# Engineering a nanobody against a PqqD family protein

The target is a PqqD family protein from an uncultured Sphingomonas species.

Target sequence: MRISEDTLFARATSLLEAEVDDELVALDVKLGKCFGFNPVATSTWKLLAQTRSFAELRRELMEEYEVNAERCTEELAALLHELVETGLAEQVEAAADAR

Starting nanobody, numbered sequentially rather than by an antibody scheme: EVQLVESGGGLVQAGDSLRLSCTASGRTDLIQNLAWFRQAPGKEREFVSVIIKGIGVTDYADSVRGRFSISADSAKNTVYLQMNSLKPEDTAVYYCAVATGNVVALSTKPEDFDHWGQGTQVTVSS

None of these binders has been made or assayed; all structures and binding effects are predictions.

## The CDR3 strand and neighbouring CDR2

The first variant carries V103I in CDR3, where binder Val103 rests against target Phe35, Phe37 and Leu83. If the binder takes on this swap, its engagement with the target is predicted to be preserved. Isoleucine also reaches target Ala41 and Leu79 and makes a backbone hydrogen bond to Glu82. The hydrophobic patch seems to accept the extra carbon without rewarding it, and the start remains the running best.

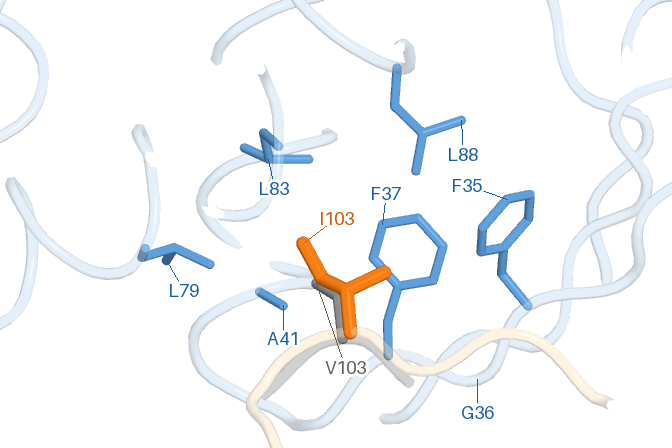
V103I beside target Phe35, Phe37, Ala41, Leu79 and Leu83, with the old side chain gray, the new one orange and target residues blue. Only one of the repeated predictions is pictured each time, with dashes for its possible hydrogen bonds; the text follows the consensus of the predictions, so the two can differ.

G101R/V104L changes binder Gly101, which grazes target Asn38, and Val104, whose backbone hydrogen-bonds to that of target Gly36. Predicted binding with this pair worsens sharply. The variant has no reliable pose, so contacts cannot show which swap is responsible.

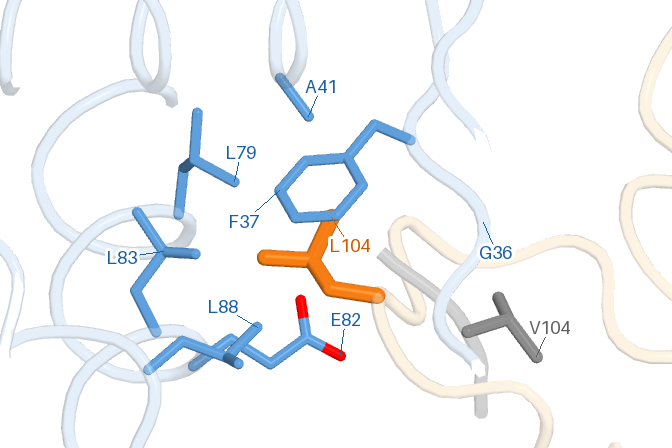
V104L with target Gly36, Phe37, Leu79 and Leu83.

I52L/V104F alters binder Val104 again, along with Ile52 in CDR2, which touches target Val25 and Cys34. Put simply, the pair is expected to make this binder stick less tightly. Its placement is uncertain, leaving the cause unexplained.

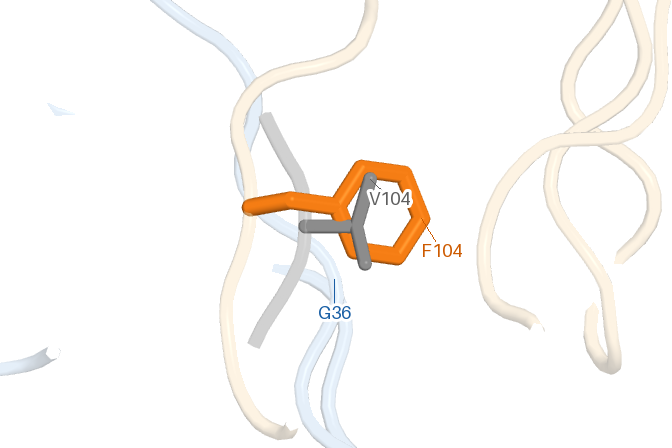
V104F opposite target Gly36.

I52T/A105L makes the same CDR2 position polar and enlarges binder Ala105, which lies against target Phe35. The computed verdict is greatly reduced binding. No dependable pose emerges; crowding at 105 and lost hydrophobic contact at 52 are both possible.

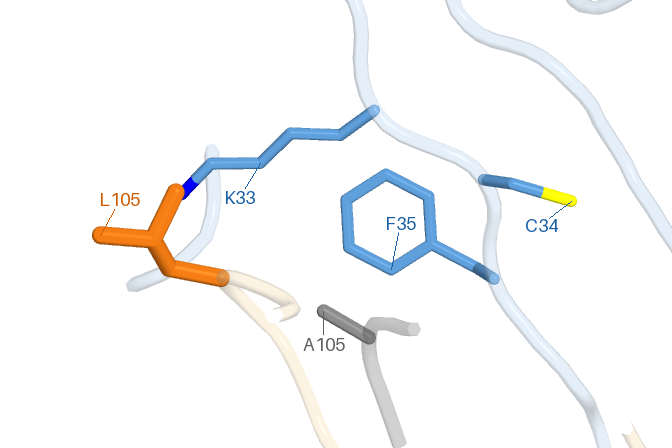
A105L overlaid on the earlier design's pose, near target Lys33, Cys34 and Phe35.

G54N/N102F changes binder Gly54, which has no steady contact, and Asn102, which hydrogen-bonds to target Asn38 and touches Leu79. In the model, the pair appears to improve binding, and it becomes the running best. Binder Asn54 hydrogen-bonds to target Glu23. Phe102 keeps the backbone bond to target Asn38, adds one to Glu82, and lies against Ala78, Leu79 and Glu82. Either the new polar contact or the ring's coverage of this helix could account for the gain.

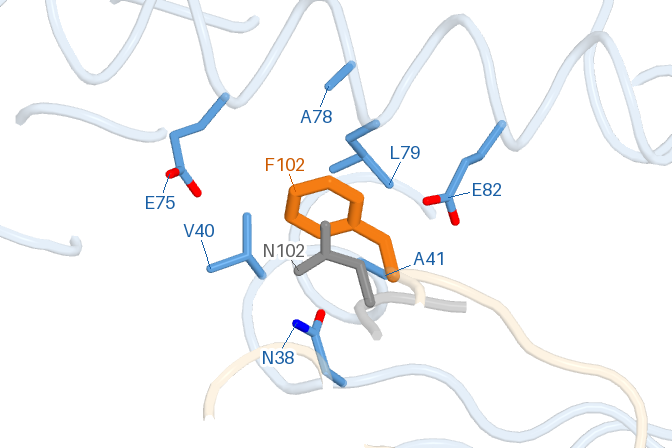
N102F beside target Asn38, Ala78, Leu79 and Glu82.

## The CDR3 backbone and nearby CDR1

On this background, V104G removes the side chain of binder Val104, the backbone partner of target Gly36. With this swap, the binder's engagement is predicted to be impaired. The backbone bond survives and binder Phe102 gains contact with target Asn38, but binder Gln32 loses Asn38 and Val103 loses target Leu83. Valine favors an extended backbone, so flexible glycine may loosen the strand.

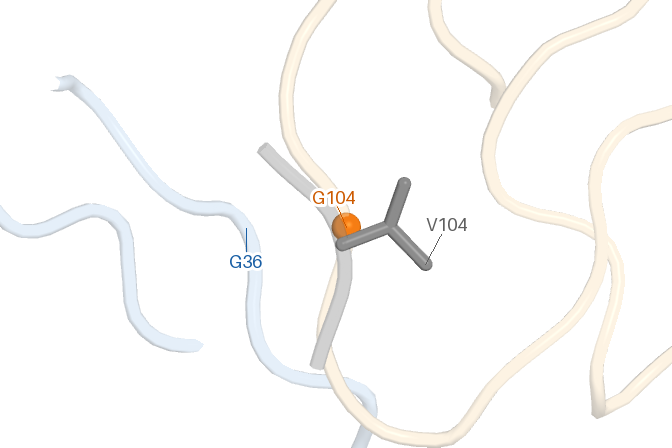
V104G across from target Gly36.

F102Q/V104G repeats that swap and replaces the binder ring lying on target Ala78, Leu79 and Glu82. Modelled binding worsens greatly. Gln102 retains the backbone bonds but no longer packs against Ala78 or Glu82, while binder Gln32 loses target Asn38 and Val103 loses target Phe35. The drop exceeds that of V104G alone, suggesting that glutamine adds a cost here.

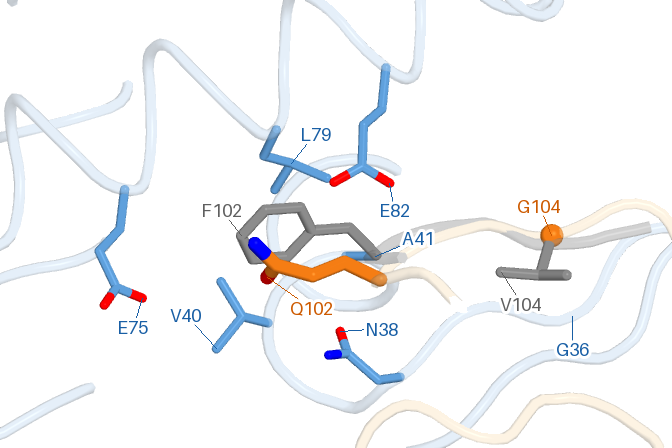
F102Q/V104G with target Gly36, Asn38, Leu79 and Glu82.

G101S/L106N changes binder Gly101, now brushing target Glu82, and Leu106, which pairs its backbone with target Cys34. In short, the binder is predicted to stick far less tightly. It cannot be placed with confidence, so neither swap can be singled out.

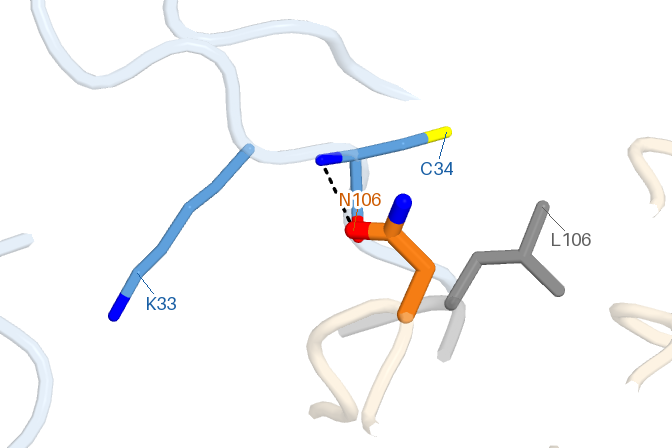
L106N near target Lys33 and Cys34.

F102L/L106I replaces the binder's ring on the target helix and its backbone partner for target Cys34, keeping both hydrophobic. The predicted verdict is much weaker binding. Both positions keep their backbone bonds; Leu102 trades target Ala78 for Asn38, and Ile106 touches target Cys34 and Phe35. These modest changes do not explain so large a loss.

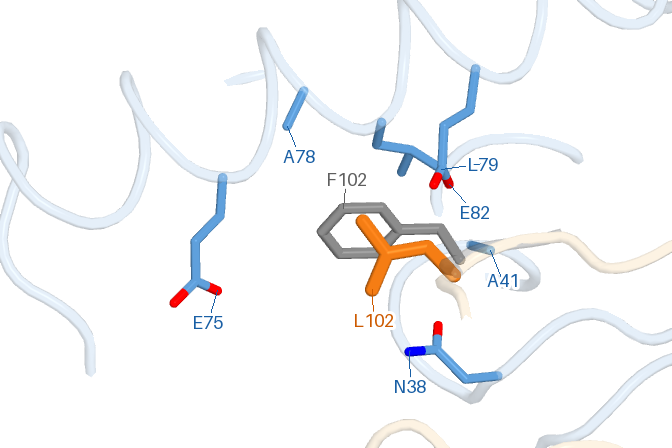
F102L beside target Asn38, Ala78, Leu79 and Glu82.

R27P/G101S replaces binder Arg27 in CDR1, which forms a salt bridge with target Glu75, and Gly101 at the edge of target Glu82. The pair appears to impair modelled binding severely. No trustworthy pose results. Both swaps restrict backbone freedom and might distort their loops.

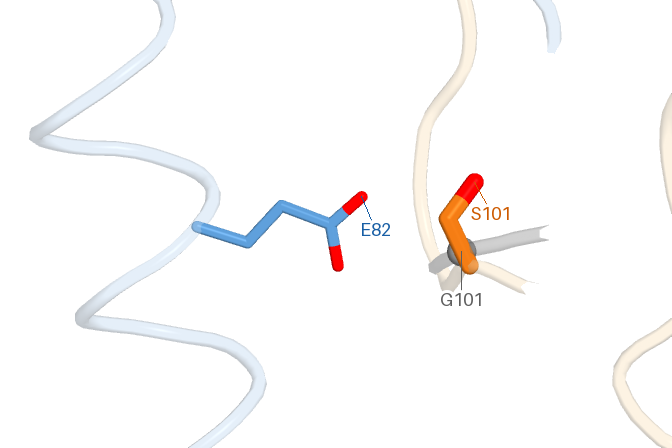
G101S next to target Glu82.

D29V/V104P changes binder Asp29, in glancing contact with target Asn38, and Val104, paired with target Gly36. If the binder takes on both, its engagement is expected to be badly impaired. The pose is unresolved, but proline lacks an amide hydrogen and plausibly disrupts strand pairing. D29V may also contribute.

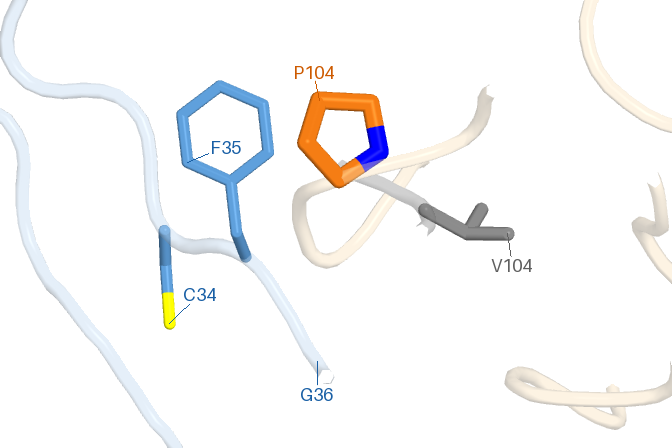
V104P overlaid on the earlier design's pose, beside target Cys34, Phe35 and Gly36.

## Around target Val25, Cys34 and Gly36

L106W enlarges binder Leu106, whose only steady contact is its backbone bond to target Cys34. Predicted binding with this swap improves, and it joins G54N/N102F in the running best. Trp106 keeps the bond and settles against target Val25 and Cys34, while binder Gln32 leaves target Asn38 to hydrogen-bond with the Gly36 backbone. The broad indole probably covers hydrophobic surface that leucine leaves exposed.

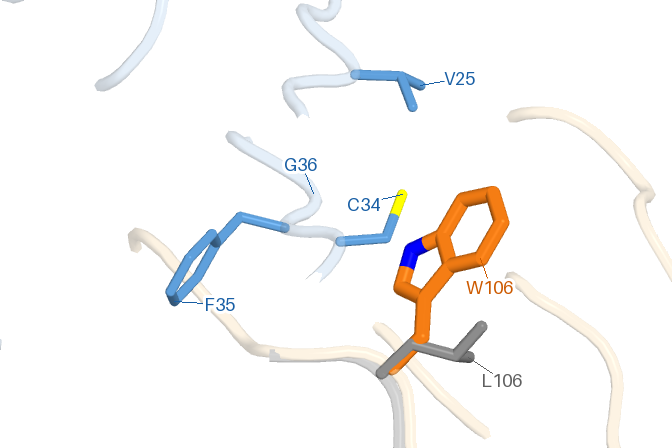
L106W with target Val25, Cys34, Phe35 and Gly36.

Q32R/W106L replaces binder Gln32, now bonded to target Gly36, and takes the indole off target Val25 and Cys34. Put simply, the model has this binder sticking far less tightly. Arg32 forms a salt bridge with target Glu23, bonds to the Phe37 backbone and touches Asn38, while Leu106 keeps only its backbone bond. Losing tryptophan likely explains part of the drop, and arginine's new contacts do not compensate.

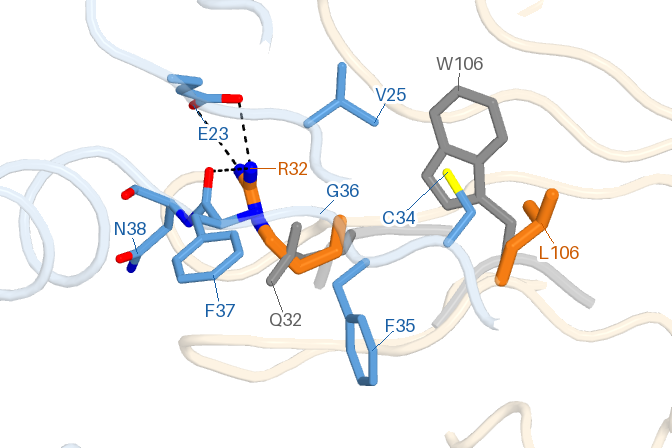
Q32R/W106L among target Glu23, Val25, Cys34, Gly36, Phe37 and Asn38.

L34M changes binder Leu34, a CDR1 residue with no lasting target contact. The computed verdict is essentially unchanged binding. Methionine makes no steady contact either, which may explain the tolerance, and the swap is not kept.

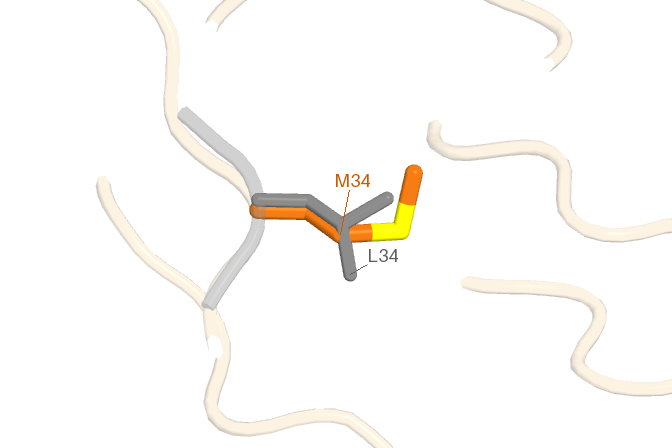
L34M, with no target residue close enough to draw.

## The target helix and the Glu23 edge

G101S/F102I changes binder Gly101, which skims target Asn38 and Glu82, and Phe102, which now touches target Val40 as well as Ala78, Leu79 and Glu82. The pair appears to weaken predicted binding greatly. No pose is convincing. Every variant replacing Gly101 fares poorly, but each carries a second swap, so a need for glycine remains an inference.

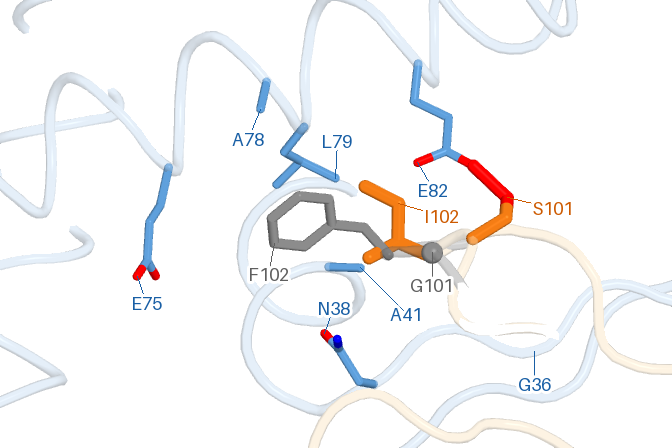
G101S/F102I near target Asn38, Ala78, Leu79 and Glu82.

R27K/I52V changes binder Arg27, the salt-bridge partner of target Glu75, and Ile52, which by now has no steady contact. If the binder takes on these swaps, its engagement is predicted to be enhanced, and both enter the running best. Neither Lys27 nor Val52 touches the target consistently. The contacts do not explain the gain, though the salt bridge seems dispensable.

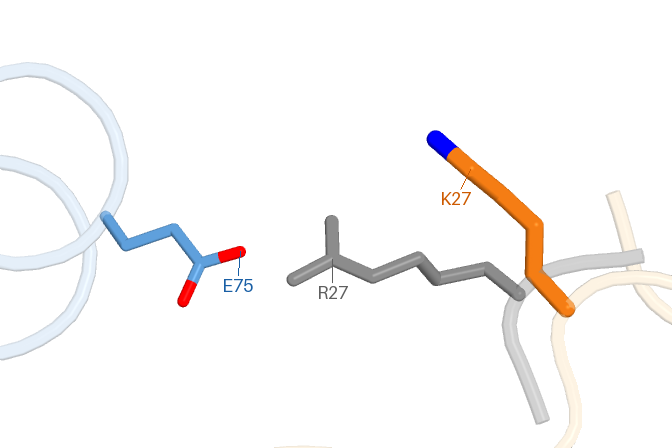
R27K and target Glu75.

N54D/I55V alters binder Asn54, hydrogen-bonded to target Glu23, and Ile55, which leans on target Val25. Computed binding with this pair worsens. Val55 still reaches Val25, but Asp54 puts a negative charge beside Glu23. Repulsion is a likely cause, although the smaller side chain at 55 may contribute.

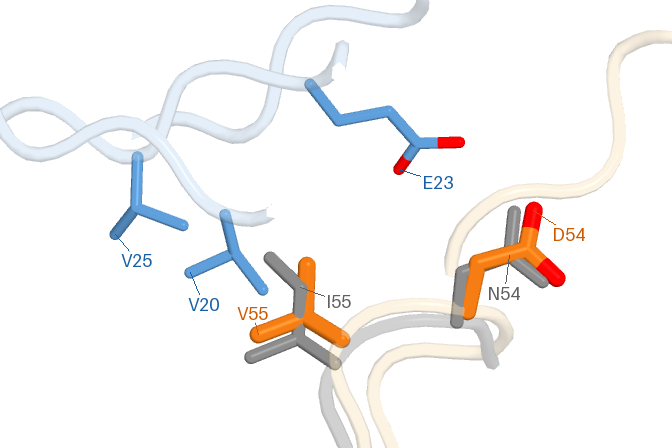
N54D/I55V beside target Val20, Glu23 and Val25.

F102V alone removes the binder ring from target Val40, Ala78, Leu79 and Glu82. In plain terms, the binder is expected to stick far less tightly. It has no well-defined pose. Valine, like isoleucine, branches next to the backbone, a shape that may fit this site poorly.

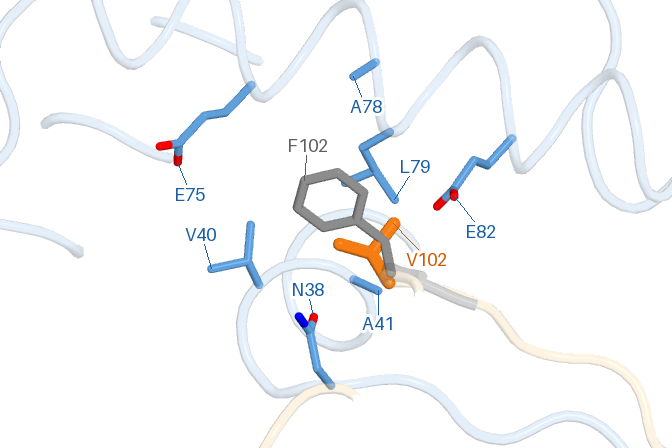
F102V with target Val40, Ala78, Leu79 and Glu82.

N54S/F102N shortens binder Asn54, the partner of target Glu23, and returns the helix-covering Phe102 to asparagine. The predicted verdict is roughly unchanged binding, so the running best stands. Ser54 only grazes Glu23, but Asn102 hydrogen-bonds to target Asn38 and Glu82 and touches Leu79, while binder Gln32 gains packing against target Gly36. Polar bonds may substitute for the ring's coverage, which cautions against crediting the earlier G54N/N102F gain to phenylalanine alone.

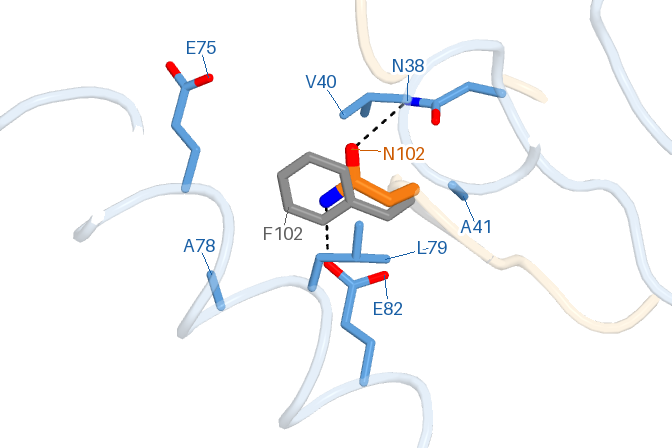
F102N beside target Asn38, Leu79 and Glu82.

## The whole interface

The overall best design carries R27K/I52V/G54N/N102F/L106W. It is predicted to bind far better than the start, and its interface is modelled with confidence.

Final sequence: EVQLVESGGGLVQAGDSLRLSCTASGKTDLIQNLAWFRQAPGKEREFVSVIVKNIGVTDYADSVRGRFSISADSAKNTVYLQMNSLKPEDTAVYYCAVATGFVVAWSTKPEDFDHWGQGTQVTVSS

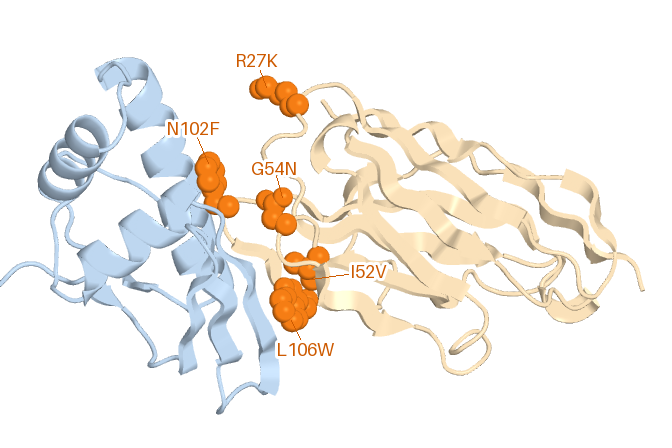
The final complex, with the target pale blue, the binder pale orange and side chains that differ from the start as orange spheres.

The predictions favor a CDR3 strand whose positions 102, 104 and 106 pair with the backbones of target Asn38, Gly36 and Cys34. Tryptophan at binder 106, covering target Val25 and Cys34, is the only gain traced to a single swap. Position 102 suits phenylalanine against the helix or, alongside Ser54, a hydrogen-bonding asparagine. Valine or isoleucine at 103 fits the patch around target Phe35, Phe37 and Leu83, and the best design retains Val104 and a small Ala105. Around the strand, binder Gln32 bonds to target Gly36, neutral Asn54 meets target Glu23, and hydrophobic Ile55 covers target Val25.

The predictions most directly disfavor valine at binder 102 and glycine at 104. Paired swaps also argue, less conclusively, against replacing Gly101, enlarging Ala105, or placing arginine at 32, aspartate at 54, glutamine, leucine or isoleucine at 102, proline or bulkier residues at 104, and asparagine or isoleucine at 106.